The target is spermine/spermidine synthase from Ancylostoma, possibly just one domain of it.

Target sequence: MDYARMMIAGLFFSTALDIRSTRKQRTLIIGMGAGVMNSYLTTIPDLPLDVTAVDNDPIMETIGKKWFHLRETPLHHVIIQDGVQFVRTAARRGQRYDGIIIDVSHNRLGPLICPTVEFLENEVIRNLAKILTERGVLIVNVATLRQFFHEANTVKSLFERYFKTCLLLPYASQNRVSSLFESTTKYSSKCA

Starting minibinder: EEFTFEEFFELLASAFRKLRDNEPSEEAKEEVKKLFQAFVERFFDDDDDDADAYLAISLKKKKK

This is the structural model for those sequences.
Amino acid sequence: MDYARMMIAGLFFSTALDIRSTRKQRTLIIGMGAGVMNSYLTTIPDLPLDVTAVDNDPIMETIGKKWFHLRETPLHHVIIQDGVQFVRTAARRGQRYDGIIIDVSHNRLGPLICPTVEFLENEVIRNLAKILTERGVLIVNVATLRQFFHEANTVKSLFERYFKTCLLLPYASQNRVSSLFESTTKYSSKCA
Amino acid sequence: EEFTFEEFFELLASAFRKLRDNEPSEEAKEEVKKLFQAFVERFFDDDDDDADAYLAISLKKKKK
Repeated sequence: MDYARMMIAGLFFSTALDIRSTRKQRTLIIGMGAGVMNSYLTTIPDLPLDVTAVDNDPIMETIGKKWFHLRETPLHHVIIQDGVQFVRTAARRGQRYDGIIIDVSHNRLGPLICPTVEFLENEVIRNLAKILTERGVLIVNVATLRQFFHEANTVKSLFERYFKTCLLLPYASQNRVSSLFESTTKYSSKCA
Repeated sequence: EEFTFEEFFELLASAFRKLRDNEPSEEAKEEVKKLFQAFVERFFDDDDDDADAYLAISLKKKKK
């Protein structure tokens, strides 16, 4: 799952998280799925990350706990809540995170596959900026249908209103072999 | 000529550190983009025919 590994790597190569630090470093993941990304972060040896994973689908928590070894600990929190509401509440309470990952997708086909459009609203982006620490990083997984690649720049421009430095870093899809045999099924079942 | 994963990671982190610690310039952003692209090409394969994917990375302004 190359995109998840790249988002995790982004927490560190952005220098928001320090792999060698012994201090508690706080990470928020919105769009948990089965919890593979947040669970991986909690298993890094000698690194006391405080990880909060948020998903609006309680079935994902059930699947994660039953089949994917998802476990809550004093440093690993799983919260079933609407992600926009979570961010609003966190901002109101003055919560701060060193790293924030937004990995939420539409359940329908469209030019922008992720993130969902509610995370592009001004209030939400403003609240995301408020809950970052001074050296924090916000990482949003952005995916478009190929012919709509310009939509990624539109997403970047929305975040530029609230952040001094915004980058749009293209990355590869996860599995070249899978793409060869099944590449169009999810996004365009009628195309080649 | 050939860098290990750890060496590439440190080059990318160093470029990000410069971007954070100074006023962001288009040259500094382009260095990060080039290093990230080289990192992805060397250690991660892409073959998704239908989608383009990106990390949209936003950094809060560093106080002086």

All structures and outcomes here are a model's predictions, and none has been verified by experiment.

## Candidate 1: two loop positions

Following D46F/K60P, the binder is predicted to bind more tightly, and this becomes the working design. D46 barely reaches the target, whereas F46 lies against its D2, Y3, M6 and Y171, probably burying greasy surface. P60 gives up lysine's hydrogen bonds but packs against target L132 and G136, and removes a positive charge near target R96. Either mutation could be responsible.

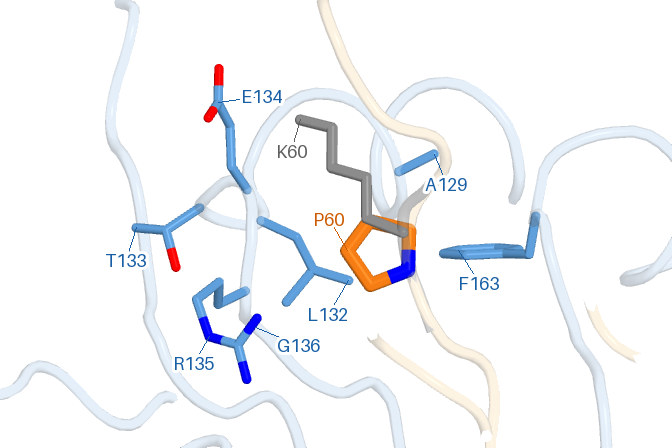
K60P near target L132 and G136, with the old side chain gray, the new one orange and target residues blue. These views use one predicted model apiece and draw its polar contacts as dashes; the text counts only contacts that most of the models share.

## Candidate 2: in and after the first helix

L12K/R17W/P24A on the target: probably a large impairment. The model can no longer place the binder reliably, so there are no new contacts to read. The original residues touch target F13, T15 and K164, respectively. Putting a charge where leucine meets an aromatic ring is one plausible cause.

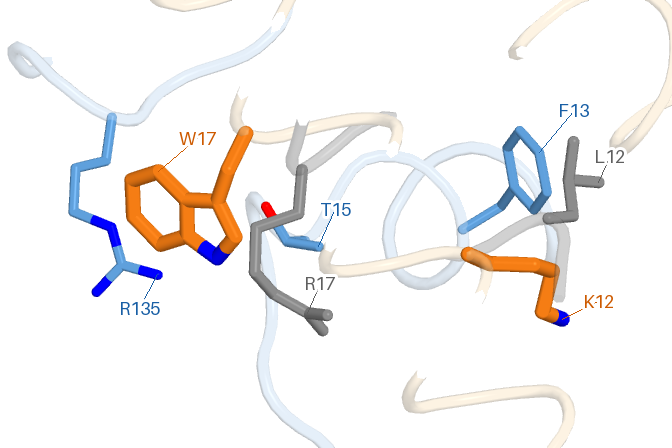
R17W and L12K with target F13, T15 and R135.

## Candidate 3: helix, strand and tail

Under K29R/A51N/K61I, interaction with the target should be about unchanged, so the working design stays. R29 keeps its contact with target L167 and adds a hydrogen bond to T165, while N51 settles against target I113. I61 loses lysine's hydrogen bond to the target's R161 backbone. Gains and losses may cancel.

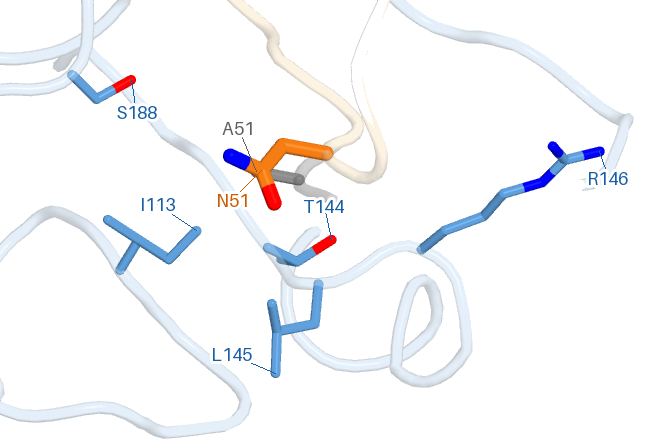
A51N near target I113, T144 and R146.

## Candidate 4: hydrophobic sizes

With V40W/F44V/I57F, we expect weaker binding, and the mutations are dropped. W40 extends to target M6, and F57, in the binder's strand, adds target G10 and S14. But V44 abandons the patch of target D2, R5 and M6 that phenylalanine covers. That loss, or crowding by the larger rings, may outweigh the additions.

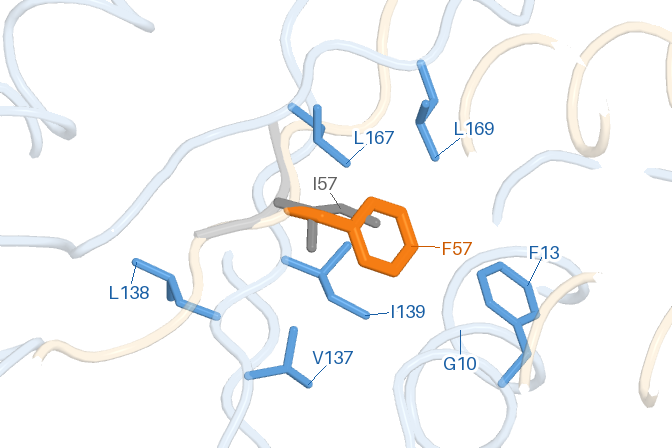
I57F among target G10, F13, I139 and L169.

## Candidate 5: one change in each helix

R20M/V32L is a probable impairment and is set aside. The binder's R20 hydrogen-bonds to target T15 and the backbone of S14, R135 and G136. Methionine's side chain cannot donate hydrogen bonds and only grazes this site, which likely matters. Meanwhile, L32 trades target L167 for L169.

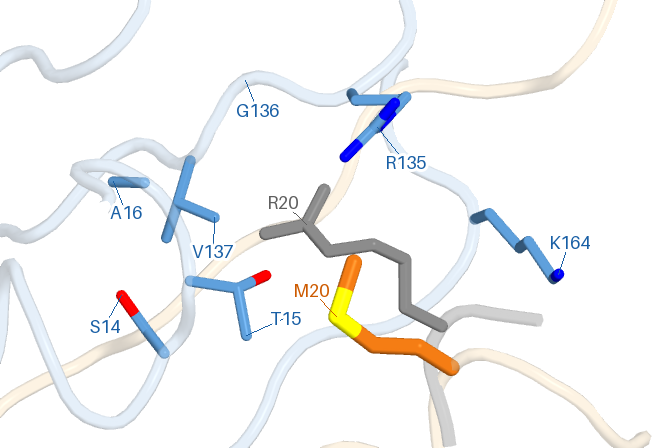
R20M beside target S14, T15, R135 and G136.

## Candidate 6: along the strand

Under D52R/I57L, interaction is predicted to be strongly disfavoured, and neither mutation stays. Both positions keep their backbone pairing with the target. R52 touches target F149 but brings a positive charge near R146, which may be unwelcome. L57 retains isoleucine's contacts and adds target V137, though leucine generally suits strands less well. The contacts alone don't explain so large a drop.

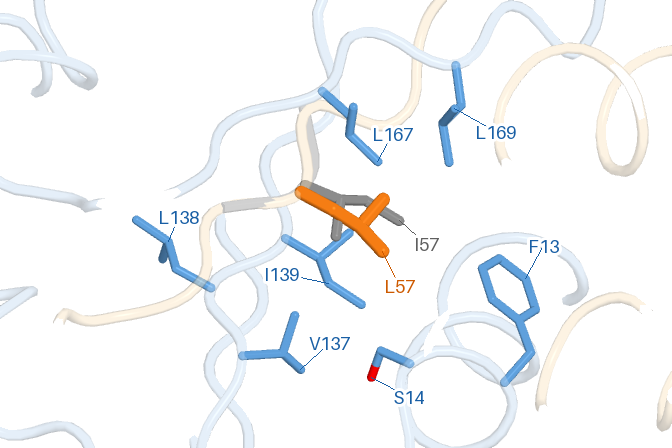
I57L among target F13, V137, I139 and L169.

## Candidate 7: strand and tail

Following I57N/P60T, modelled binding is far weaker, so we discard the pair. The binder shifts, and neither new residue holds a steady contact. I57 normally sits among target F13, I139 and L169, where a polar amide would probably be costly to bury. Proline's packing against target L132 and G136 disappears too.

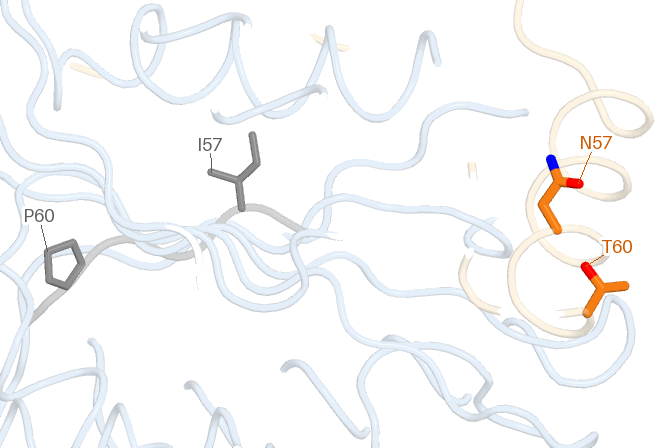
I57N and P60T, with the old binder laid onto the new pose and no target residue close enough to draw.

## Candidate 8: two aspartates

D47G/D52N on the target: probably a wash, leaving the working design as it is. Position 47 has no stable contact either way. N52 preserves the backbone pairing with target T144 and adds a hydrogen bond to the R146 backbone, suggesting that a negative charge is optional here.

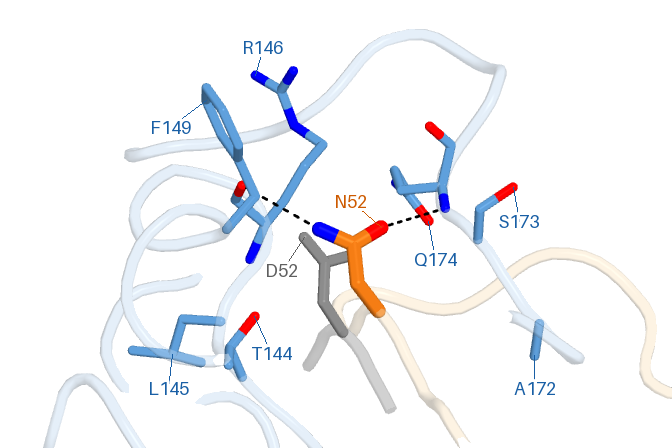
D52N near target T144 and R146.

## Candidate 9: a charge and two rings

Under R20D/F46Y/Y54F, interaction should be strongly disfavoured, and the set is dropped. D20 forms a salt bridge with target R135, but arginine's side-chain hydrogen bonds vanish, as does the binder's D21 bridge to R135. Y46 leaves target D2, Y3 and M6. F54 keeps all of tyrosine's contacts, so the other mutations are the likelier causes.

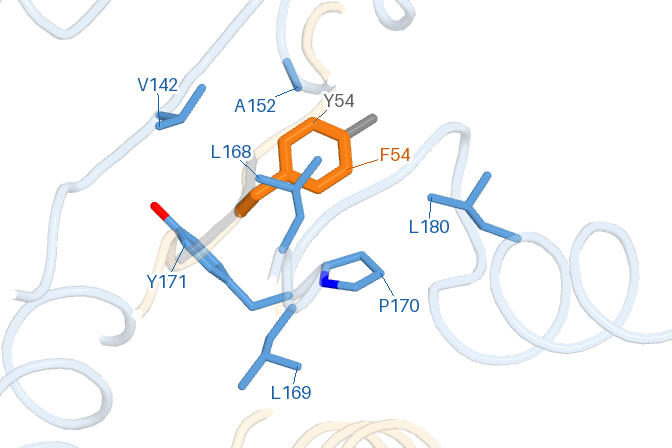
Y54F among target V142, A152, L168 and P170.

## Candidate 10: three conservative swaps

With R20K/I57V/K63R, the binder is expected to hold more tightly, and this is the new working design. K20 still hydrogen-bonds to target S14, T15 and R135. V57 lets go of target F13 but keeps I139, L169 and the strand pairing. R63 adds hydrogen bonds to the backbone of target K130 and L132. The credit cannot be divided, but both basic residues appear to tolerate nearby target arginines.

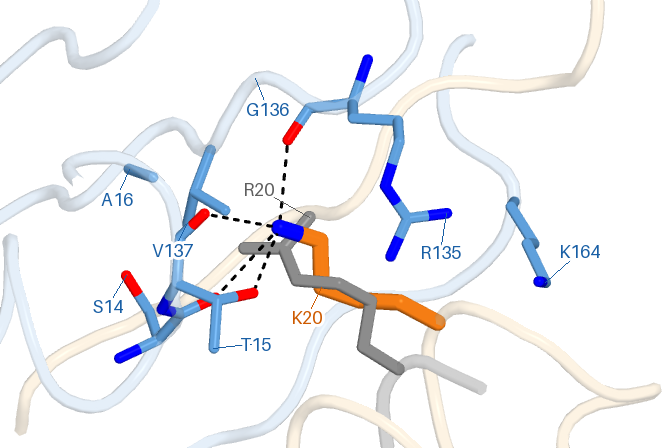
R20K beside target S14, T15, R135 and K164.

## Candidate 11: tyrosines and a glutamate

R17Y/D49Y/D52E probably makes little difference and is not kept. Y17 finds no lasting partner where arginine barely had one. Y49 exchanges a salt bridge with target K190 for packing against Y171 and A172. E52 loses aspartate's bridge to target R146 but reaches F149 and S173. These look like even trades.

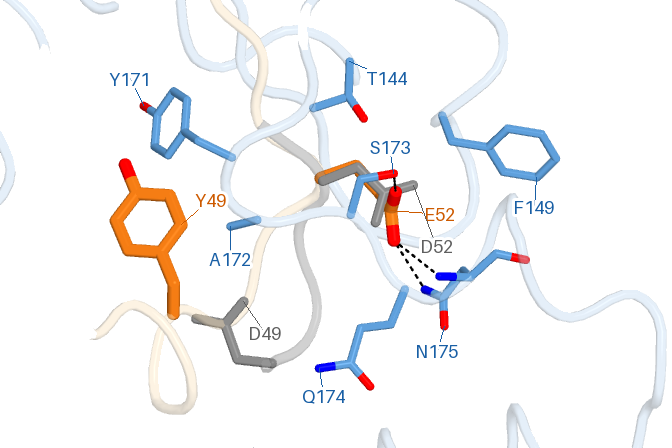
D52E and D49Y near target F149, Y171, A172 and S173.

## Candidate 12: first helix and strand

Under F9I/D52N, interaction is predicted to be favoured, and the pair joins the working design. I9 keeps target F12 and F13 and adds A9, while the binder's F5 gains target R5 and A9. N52 swaps the salt bridge with target R146 for a hydrogen bond to its backbone. D52N looked neutral in candidate 8, which hints at F9I, though the background differs.

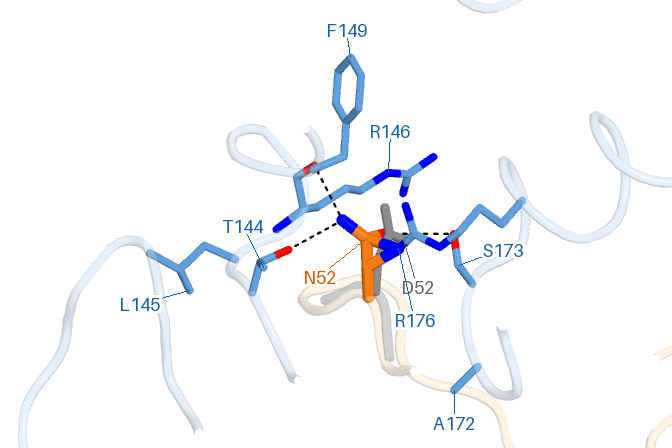
D52N near target T144, R146 and S173.

## Candidate 13: two aromatics and an acid

Following F16Y/D21E/Y54R, predicted binding falls sharply, and the mutations are discarded. Y54 rests among target V142, A152, L168, L169 and P170, a nonpolar pocket that probably rejects a charge. R54 makes no steady contact, and the binder moves. Y16 also loses target L169, and E21 loses the salt bridge to target R135.

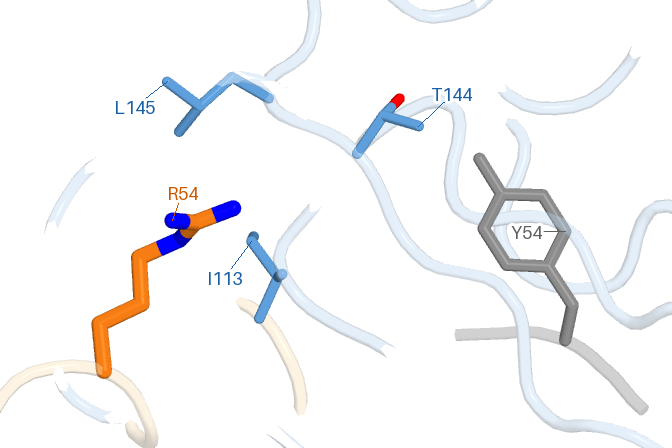
Y54R near target I113, T144 and L145, with the old binder laid onto the new pose.

## Candidate 14: the strand and its flanks

D49S/L55R/K61R on the target: probably a large impairment, so nothing carries forward. L55 nestles against target M6, M7, I139 and Y171, while R55 loses all of this and its backbone pairing with L169. A charge in that greasy site is the leading suspect. R61 also gives up lysine's hold on target R161 through K164, whereas position 49 has little to lose.

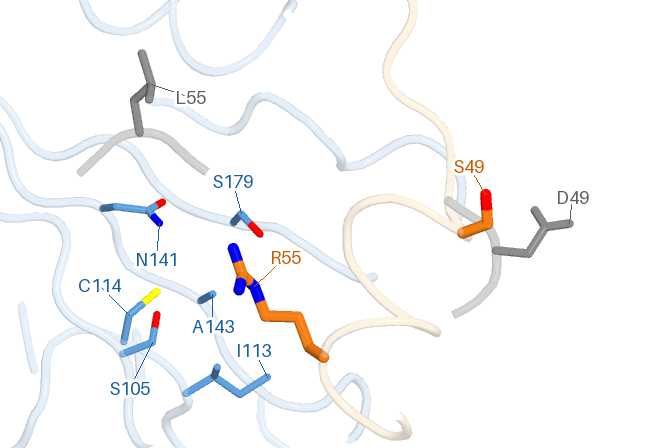
L55R and D49S with target S105, I113 and N141, the old binder laid onto the new pose.

## Candidate 15: a proline and a phenylalanine

Under P24E/F39A, interaction is expected to be disfavoured, and the working design stands. P24 leans on target K164 and T165, and F39 on target A9 and F13. Neither replacement keeps a steady contact. Alanine is probably too short, and glutamate lacks proline's rigidity.

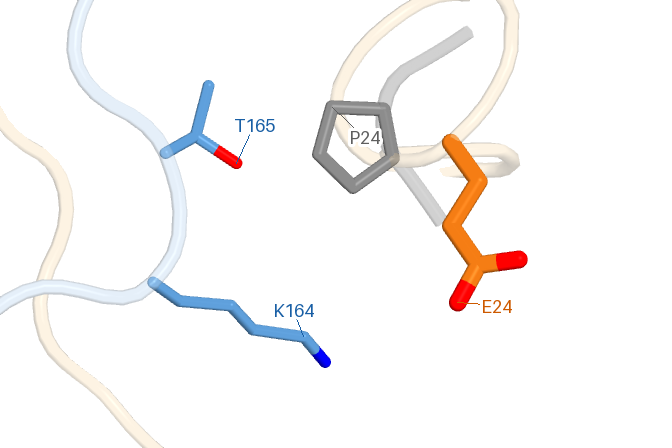
P24E beside target K164 and T165.

## What the predictions favor

The best design is candidate 12, carrying F9I/R20K/D46F/D52N/I57V/K60P/K63R. It has a confidently modelled interface and is predicted to bind far better than the start.

Final sequence: EEFTFEEFIELLASAFRKLKDNEPSEEAKEEVKKLFQAFVERFFDFDDDDANAYLAVSLPKKRK

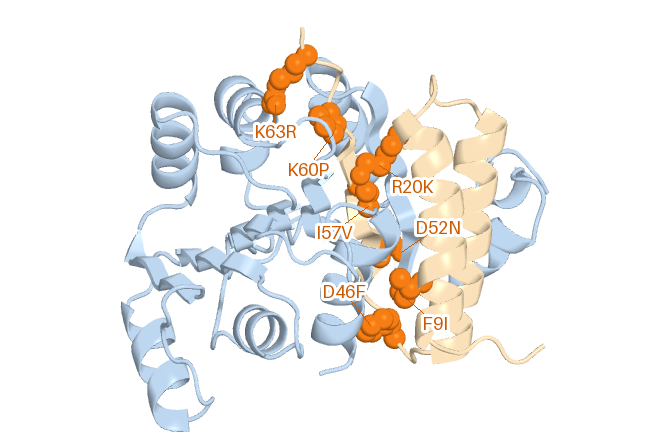
The final complex, with the target pale blue, the binder pale orange and side chains that differ from the start as orange spheres.

The predictions favor a binder strand, residues 52 to 59, paired with target backbone on both sides. It wants an aromatic ring at 54, a hydrophobe such as leucine at 55, and valine or isoleucine at 57. Position 52 accepts asparagine or an acid.

Around the strand, the binder's I9, L12, F16, F36 and F39 cover target F13, while its F44 and F46 cover the patch around target M6. Lysine or arginine at binder position 20 supplies hydrogen bonds, P24 leans on target K164, and P60 and R63 secure the tail along target L132 to G136.

Avoid charged or polar replacements at binder positions 12, 54, 55 and 57, arginine at 52, shrinking F39 or F44, and losing the hydrogen-bond donor at 20. Every candidate combines mutations, so each of these preferences remains an inference.